Designing a minibinder against a Bacteroidota methylated-DNA--protein-cysteine methyltransferase

This site posed a mixed chemical problem: basic side chains, small hydrophobic patches and glycine-rich loops with exposed backbone all lay close together. A binder had to reconcile charge, shape and hydrogen bonding on one surface. The target was a methylated-DNA--protein-cysteine methyltransferase, a type of DNA repair protein. Every structure and outcome here came from computation, so the effects on binding are plausible estimates and were never measured.

Target sequence: MESLLYTHLETEVGLLEIEASDEALTRVSFLFEDAPQKVSSTPLLEEAKSQFKAYFNSRLQSFDLPMEWSGTDFQKSVWQQLMDIPFGHTTSYGALAARLGDPKTVRAVGSANGKNPLAIIVPCHRVIGSAGQLVGYAGGLHRKKWLLQFEARQLSGQMSIF

Starting binder, 82 residues: MEITKEEFRRIFEKASEEMDEWMEENPGFSEEEFVEKAKELAEKHGGEPSLYGSIASAVEIGGPSDDEIEFILEEIRERERQ

This is the structural model for those sequences.
């Protein structure tokens, strides 16, 4: 029987709840008004907190943490493509659908992007409309905007799209 | 701008319905054709040029939530004040 354990981290974009099994992270989400889950301290959860702290302090641009994704094969294929979007860069929903081999799936790609179980680590915030507009983020568009601006500021000389 | 959340949703839903019909009628569309169609539908239904980008992006993914619409509209209003 697999137990899920939790920890939390205050960040510039609010309180993150980090959920893990003994072996892998299973969910990272923003807490809004819900009561936090009971906190545990495991080597995995402490390492995850350490990497998130490094990310928000501009010392880490890509995460190295074990993950276990729950979802359909299609959803996982979308989330895998997200992992290839570099820090400070963006792509469009249409470009993702085309890379997955079928432009007709763009709406399903948007849905899968919004169902990303691991905020920030799986960088769904880096997917935007083809005209550069922000139109969907499970953590709220203000957090998406903040994350994109934060990442862009770390890249010297680049103009913010937002 | 005086566009309400409800008016944005109405415009987006109308544009999205036409996008869905176009996708069914044109099953071999390219990414470029999809993006161009979203822009065309946003211009057709959007009323004001300040809405076009946001409507087109909403059409691409099948719509923002009500809270996201409110954020989008405030971003547009802020941009217009500058």
């Amino acid at each position: 029987m697999e137990s899920l354990l939790y920890t939390h981290l205050e960040t510039e974009v609010g309180l993150l709840e980090i959920e893990a099994s003994d072996e892998a992270l299973t969910r990272v989400s923003f807490l809004f008004e819900d009561a936090p889950q009971k906190v545990s301290s495991t080597p995995l959860l402490e390492e995850a907190k350490s990497q998130f702290k490094a990310y928000f302090n501009s010392r880490l641009q890509s995460f190295d943490l074990p993950m276990e994704w729950s979802g359909t094969d299609f959803q996982k294929s979308v989330w895998q493509q997200l992992m290839d979007i570099p820090f400070g860069h963006t792509t469009s929903y249409g470009a993702l659908a085309a890379r997955l081999g079928d432009p007709k799936t763009v709406r399903a790609v948007g849905s899968a992007n919004g169902k990303n179980p691991l905020a920030i680590i799986v960088p769904c915030h880096r997917v935007i409309g083809s005209a550069g507009q922000l139109v969907g983020y499970a953590g709220g568009l203000h957090r998406k905007k903040w994350l994109l601006q934060f990442e862009a500021r770390q890249l010297s000389g680049q103009m913010s799209i937002f | 701008m005086e566009i309400t959340k409800e008016e944005f949703r109405r415009i987006f839903e109308k544009a999205s319905e036409e996008m869905d019909e176009w996708m069914e009628e044109n099953p071999g569309f390219s990414e470029e054709e999809f993006v161009e169609k979203a822009k065309e539908l946003a211009e057709k239904h959007g009323g004001e040029p300040s809405l076009y980008g946001s409507i087109a992006s909403a059409v691409e993914i099948g719509g923002p939530s009500d809270d996201e619409i409110e954020f989008i509209l405030e971003e547009i209003r802020e941009r217009e004040r500058q």

All mutations were in the binder. Each step was built on the running best and compared with it, beginning with the starting design.

1. Glu68Val + Phe71Gln ranked worse. In the binder's fourth helix, Glu68 had rested against target Gly136 and Leu141 and hydrogen-bonded to the Tyr137 backbone, while Phe71 had covered target Leu141 and His142. The mutant could not be placed reliably. Valine cannot make that side-chain hydrogen bond and glutamine offers less nonpolar surface, so either loss might have mattered.

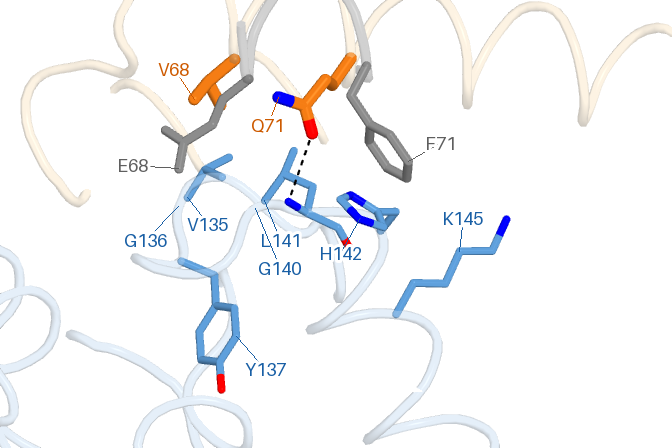
Glu68Val + Phe71Gln near target Gly136, Tyr137, Leu141 and His142, with old side chains gray, new ones orange and target residues blue. In every panel, a dashed line is a polar contact in that particular model; only those that persist from model to model count as bonds in the text.

2. Ile61Trp was predicted to bind worse. Ile61, in the third helix, had sat against target Tyr93 and Val135. No trustworthy binding mode emerged with tryptophan, whose broad, rigid rings may have been hard to accommodate there.

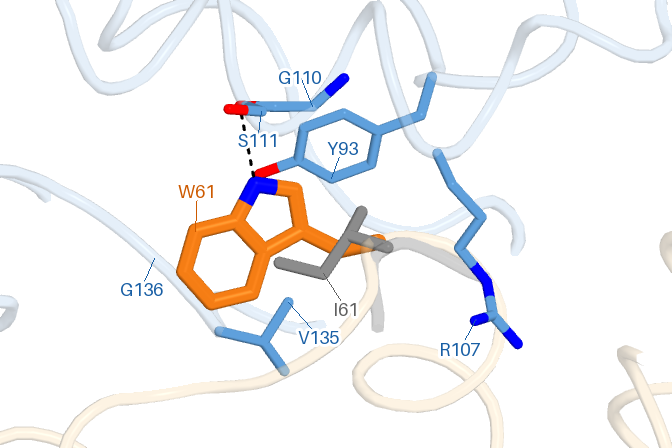
Ile61Trp beside target Tyr93, Gly110 and Val135.

3. Pro64Val + Glu68Arg ranked far worse. The loop residue Pro64 had only grazed target Val135, whereas Glu68 had bonded to the backbone of target Tyr137. The new pose was uncertain. Arginine reversed the charge and, like valine earlier, removed a hydrogen-bond acceptor, making it a plausible but unisolated cause.

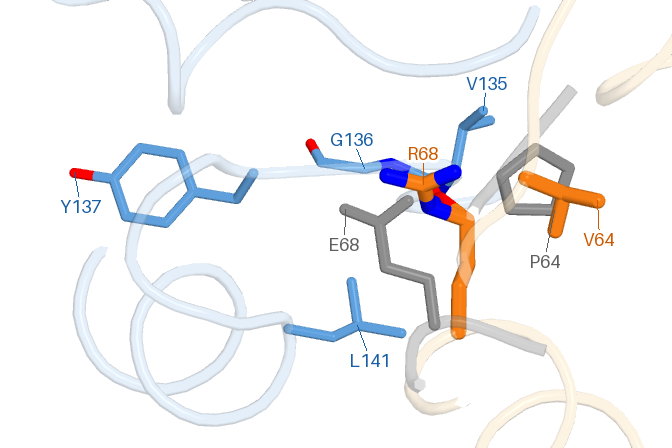
Pro64Val + Glu68Arg near target Val135, Gly136, Tyr137 and Leu141.

4. Ser57Asn was predicted to be damaging. Ser57, in the third helix, had nestled against target Val135, and its replacement left the complex without a dependable pose. The larger amide perhaps lacked room so close to the target's loop.

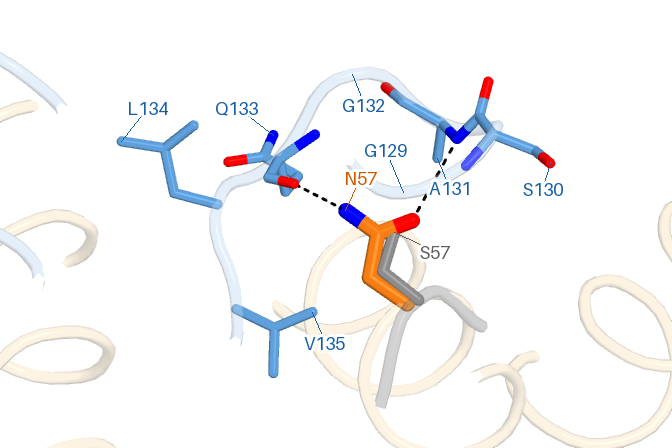
Ser57Asn alongside target Gln133, Leu134 and Val135.

5. With Val35Ile + Ile72Val, the design ranked worse. Val35 in the second helix had touched target Ser130, and Ile72 in the fourth had touched target Leu141. The mutant's placement was too uncertain to interpret. Adding a carbon at one position and removing one at the other may have upset a close fit, but their effects were inseparable. The starting design remained the running best.

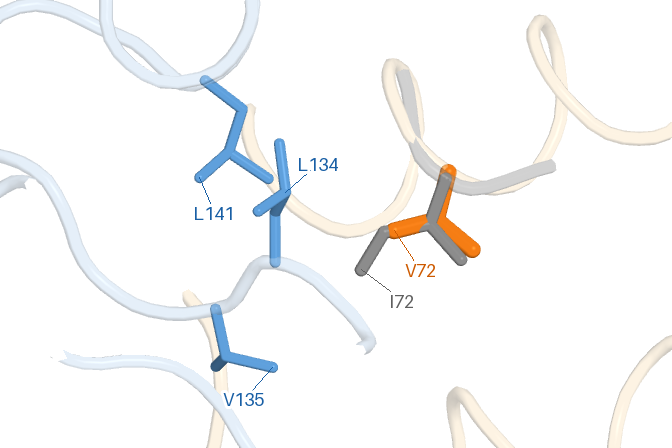
Ile72Val near target Leu134, Val135 and Leu141.

6. Gly53Pro was predicted to bind far better and became the running best. Gly53, in the third helix, had hardly reached target Ala131 and Gln133; the proline ring settled against Gln133. Elsewhere, binder Glu31 traded its hydrogen bond to the target Ala95 backbone for bonds to Ser92 and Ser130. Binder Phe34 left target Val106, and binder Glu60 lost its backbone bond to target Arg107. Proline adds nonpolar surface and restricts the backbone, which may have favored this adjusted seating.

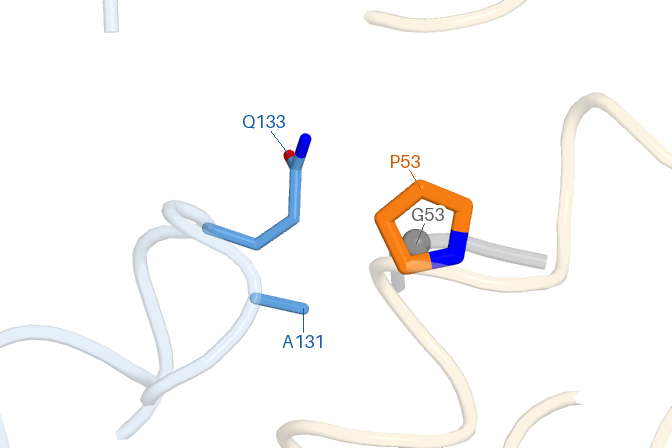
Gly53Pro next to target Ala131 and Gln133.

7. Ile61Tyr ranked far worse. Tyrosine kept the isoleucine's contacts with target Tyr93, Gly110 and Val135 and added Gly136. However, binder Glu31 lost its hold on target Ser130, shifting toward Ala95, and binder Glu60 left target Val106. Together with the tryptophan result, this suggested that a stiff aromatic group at position 61 disturbed the wider interface.

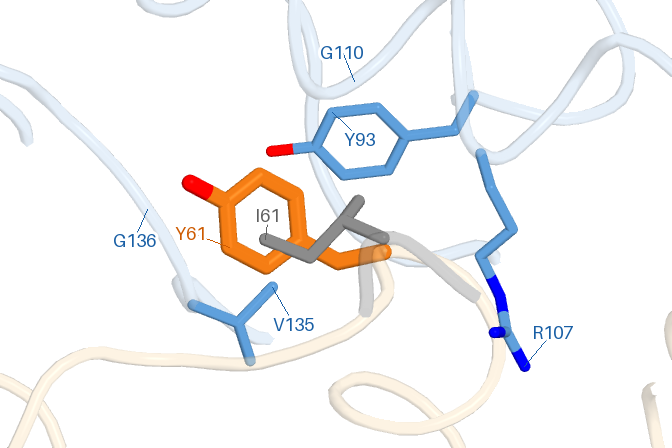
Ile61Tyr among target Tyr93, Gly110, Val135 and Gly136.

8. Gly47Ala + Ser54Val was predicted to be advantageous, and both mutations were carried forward. Loop position 47 had no persistent target contact before or after. In the third helix, Ser54 had only brushed target Gln133 and Val135, whereas valine leaned against Gln133. Binder Ile72 also gained target Val135, though binder Ser16 lost a hydrogen bond to target Arg107. Better packing by valine was a likely contributor, but an indirect benefit from alanine could not be excluded.

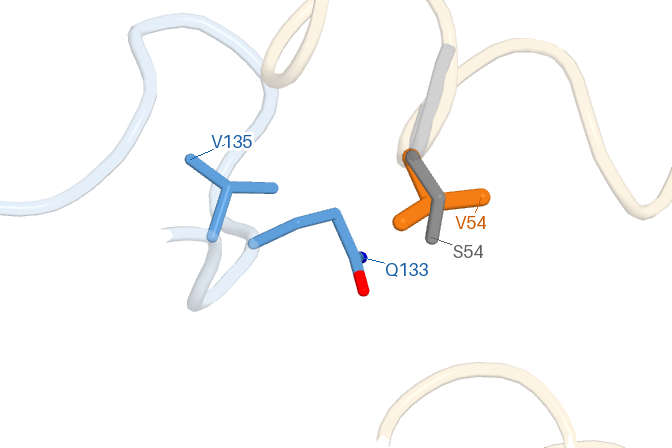
Ser54Val beside target Gln133 and Val135.

9. Phe29Leu + Glu60Arg was predicted to be severely damaging. Phe29, in a loop, had lain against target Pro103 and Lys104. Glu60, in the third helix, had fitted among target Tyr93, Val106, Gly129 and Ser130, hydrogen-bonding to the Gly94 and Ser130 backbones and the Ser130 side chain. The mutant had no credible pose. Arginine could hardly replace a carboxylate in that network, although the smaller leucine may also have hurt.

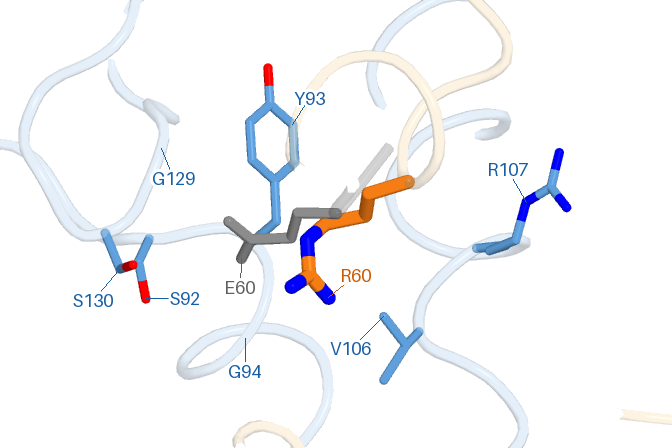
Glu60Arg near target Tyr93, Gly94, Val106, Gly129 and Ser130.

10. Glu75Tyr ranked worse. In the fourth helix, Glu75 had both lain along target Lys145 and formed a salt bridge with it. Tyrosine preserved only the packing, and a distant salt bridge between binder Glu24 and target Lys104 also disappeared. The negative charge apparently mattered more than added surface.

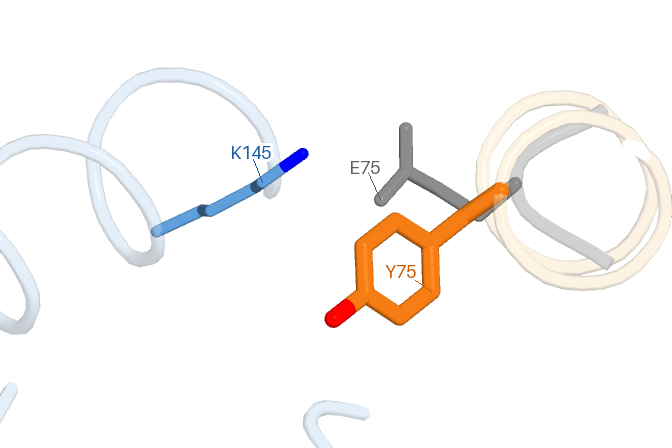
Glu75Tyr facing target Lys145.

11. The Glu31Tyr design was predicted to bind far worse. Glu31, in the second helix, had hydrogen-bonded to target Ser92 and Ser130; tyrosine instead rested on target Gly94. Binder Val35 lost target Ser130 and binder Glu60 lost target Gly129. New backbone hydrogen bonds from binder Pro27 and Pro53 evidently did not compensate. The serine hydroxyls seemed better matched by a carboxylate than by a bulky ring.

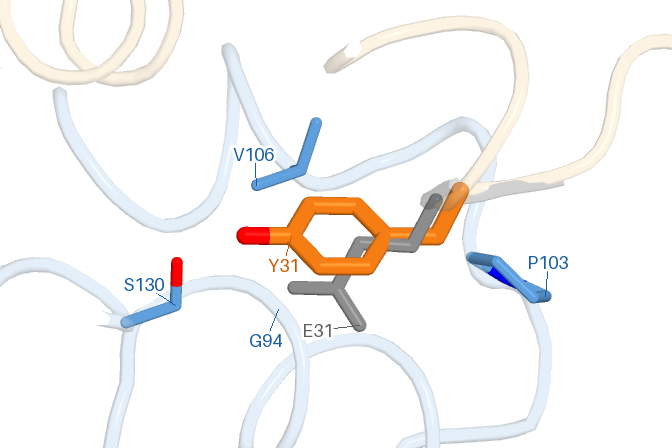
Glu31Tyr near target Gly94, Val106 and Ser130, with the old binder overlaid on the new pose.

12. Val35Thr + Ala58Phe ranked far worse. The more polar threonine touched target Ala131 in place of Ser130. In the third helix, phenylalanine pressed against target Val135, which alanine had scarcely reached, while binder Ile72 lost that same valine. Crowding by the ring was one possibility, but the contacts, several of them gains, did not clearly explain so large a drop.

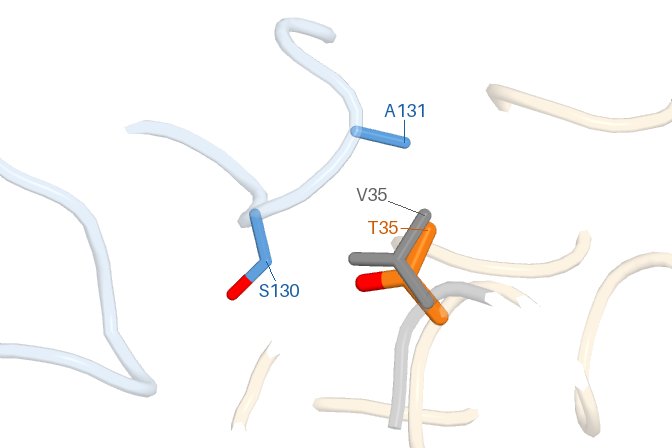
Val35Thr beside target Ser130 and Ala131.

13. Pro64Leu was predicted to be tolerated, ranking about the same, and was not kept. Leucine made firmer contact with target Val135 than proline had. Binder Ile72 lost Val135 and binder Pro53 lost target Gln133, while binder Ser16, Val35 and Ser57 gained contacts. These exchanges may simply have canceled out.

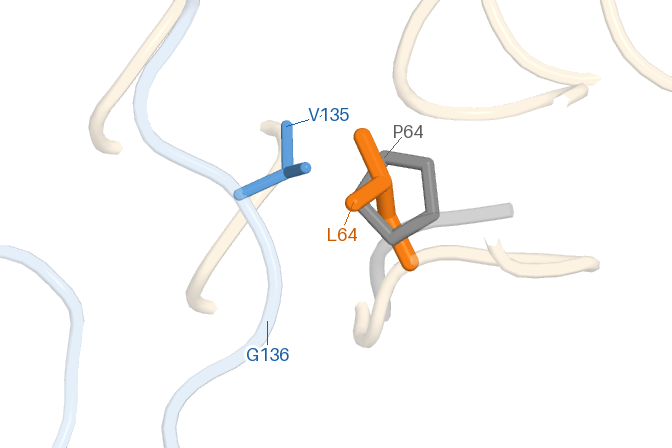
Pro64Leu near target Val135 and Gly136.

14. Ser16Asp + Ile61Arg ranked better and became the running best. In the first helix, Ser16 had by then only marginal contact with target Arg107, whereas aspartate formed a salt bridge with it. Arg61 retained target Tyr93 and Val135 and extended to Gly110 and Gly136. Binder Ser57 gained a hydrogen bond to the target Gln133 backbone and binder Ala58 closed on Val135, though binder Glu60 left target Val106. Tyrosine had reached the same residues as arginine, so the slimmer, flexible chain perhaps fitted with less strain. Neither mutation was tested alone, however, and the salt bridge might have supplied the gain.

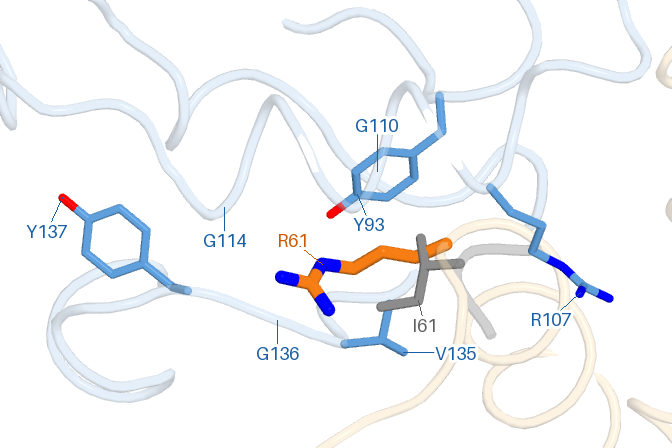
Ile61Arg among target Tyr93, Gly110, Val135 and Gly136.

15. Glu24Gln + Val35Ala was predicted to bind far worse. Glu24, in the first helix, had been only weakly engaged with target Lys104, and Val35 had sat against target Ser130. Neither replacement held a lasting contact. Binder Glu31 also stopped packing against Ser130, and binder Ser57 lost its bond to the target Gln133 backbone. Shrinking Val35 possibly loosened the grip on this loop, although the lost charge could have contributed.

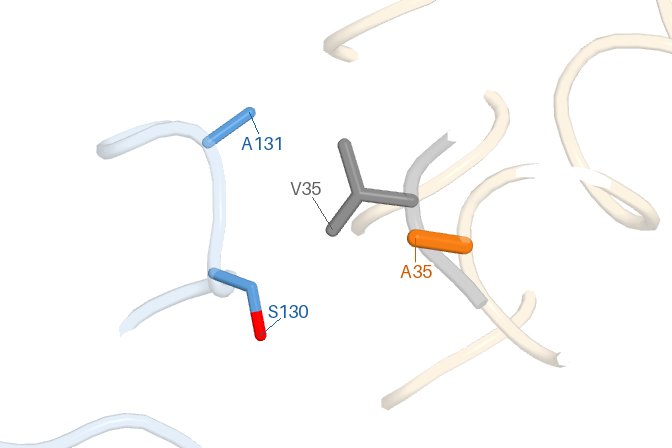
Val35Ala near target Ser130 and Ala131.

The best design overall came from step 14 and carried Ser16Asp + Gly47Ala + Gly53Pro + Ser54Val + Ile61Arg. It ranked far better than the start, and its interface was predicted with confidence.

Final binder: MEITKEEFRRIFEKADEEMDEWMEENPGFSEEEFVEKAKELAEKHGAEPSLYPVIASAVERGGPSDDEIEFILEEIRERERQ

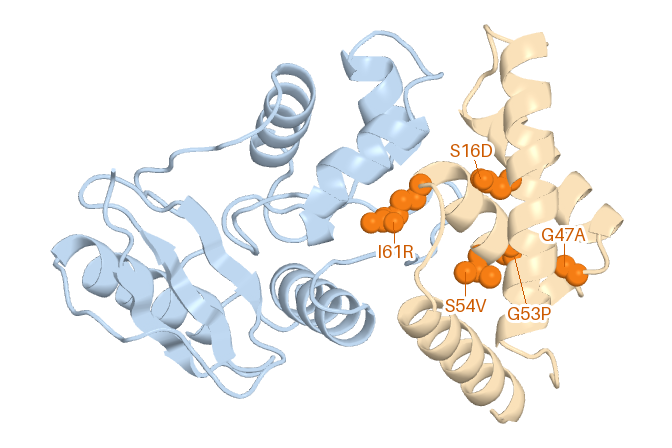
The whole final complex, with the target pale blue, the binder pale orange and side chains that differ from the start as orange spheres.

The predictions favored acidic binder residues facing the target's positive charges: Asp16 and Asp20 at Arg107, and Glu75 at Lys145. They also favored carboxylates as hydrogen-bond acceptors, with Glu31 at target Ser92 and Ser130, Glu60 at Gly94 and Ser130, and Glu68 at the Tyr137 backbone.

Along the target loop from Ser130 to Val135, the preferred binder side chains were compact: Val35, Pro53, Val54, Ser57 and Ala58. Larger hydrophobic ones sat to either side, with Phe29 on target Pro103 and Lys104, and Phe71 and Ile72 on target Leu141. Position 61 accommodated isoleucine or, alongside Asp16, arginine.

The predictions argued against aromatic rings at binder positions 31, 61 and 75, and against asparagine at 57. Replacing Glu60, Glu68 or Val35, or enlarging Ala58, also looked unfavorable, though that evidence came only from paired mutations.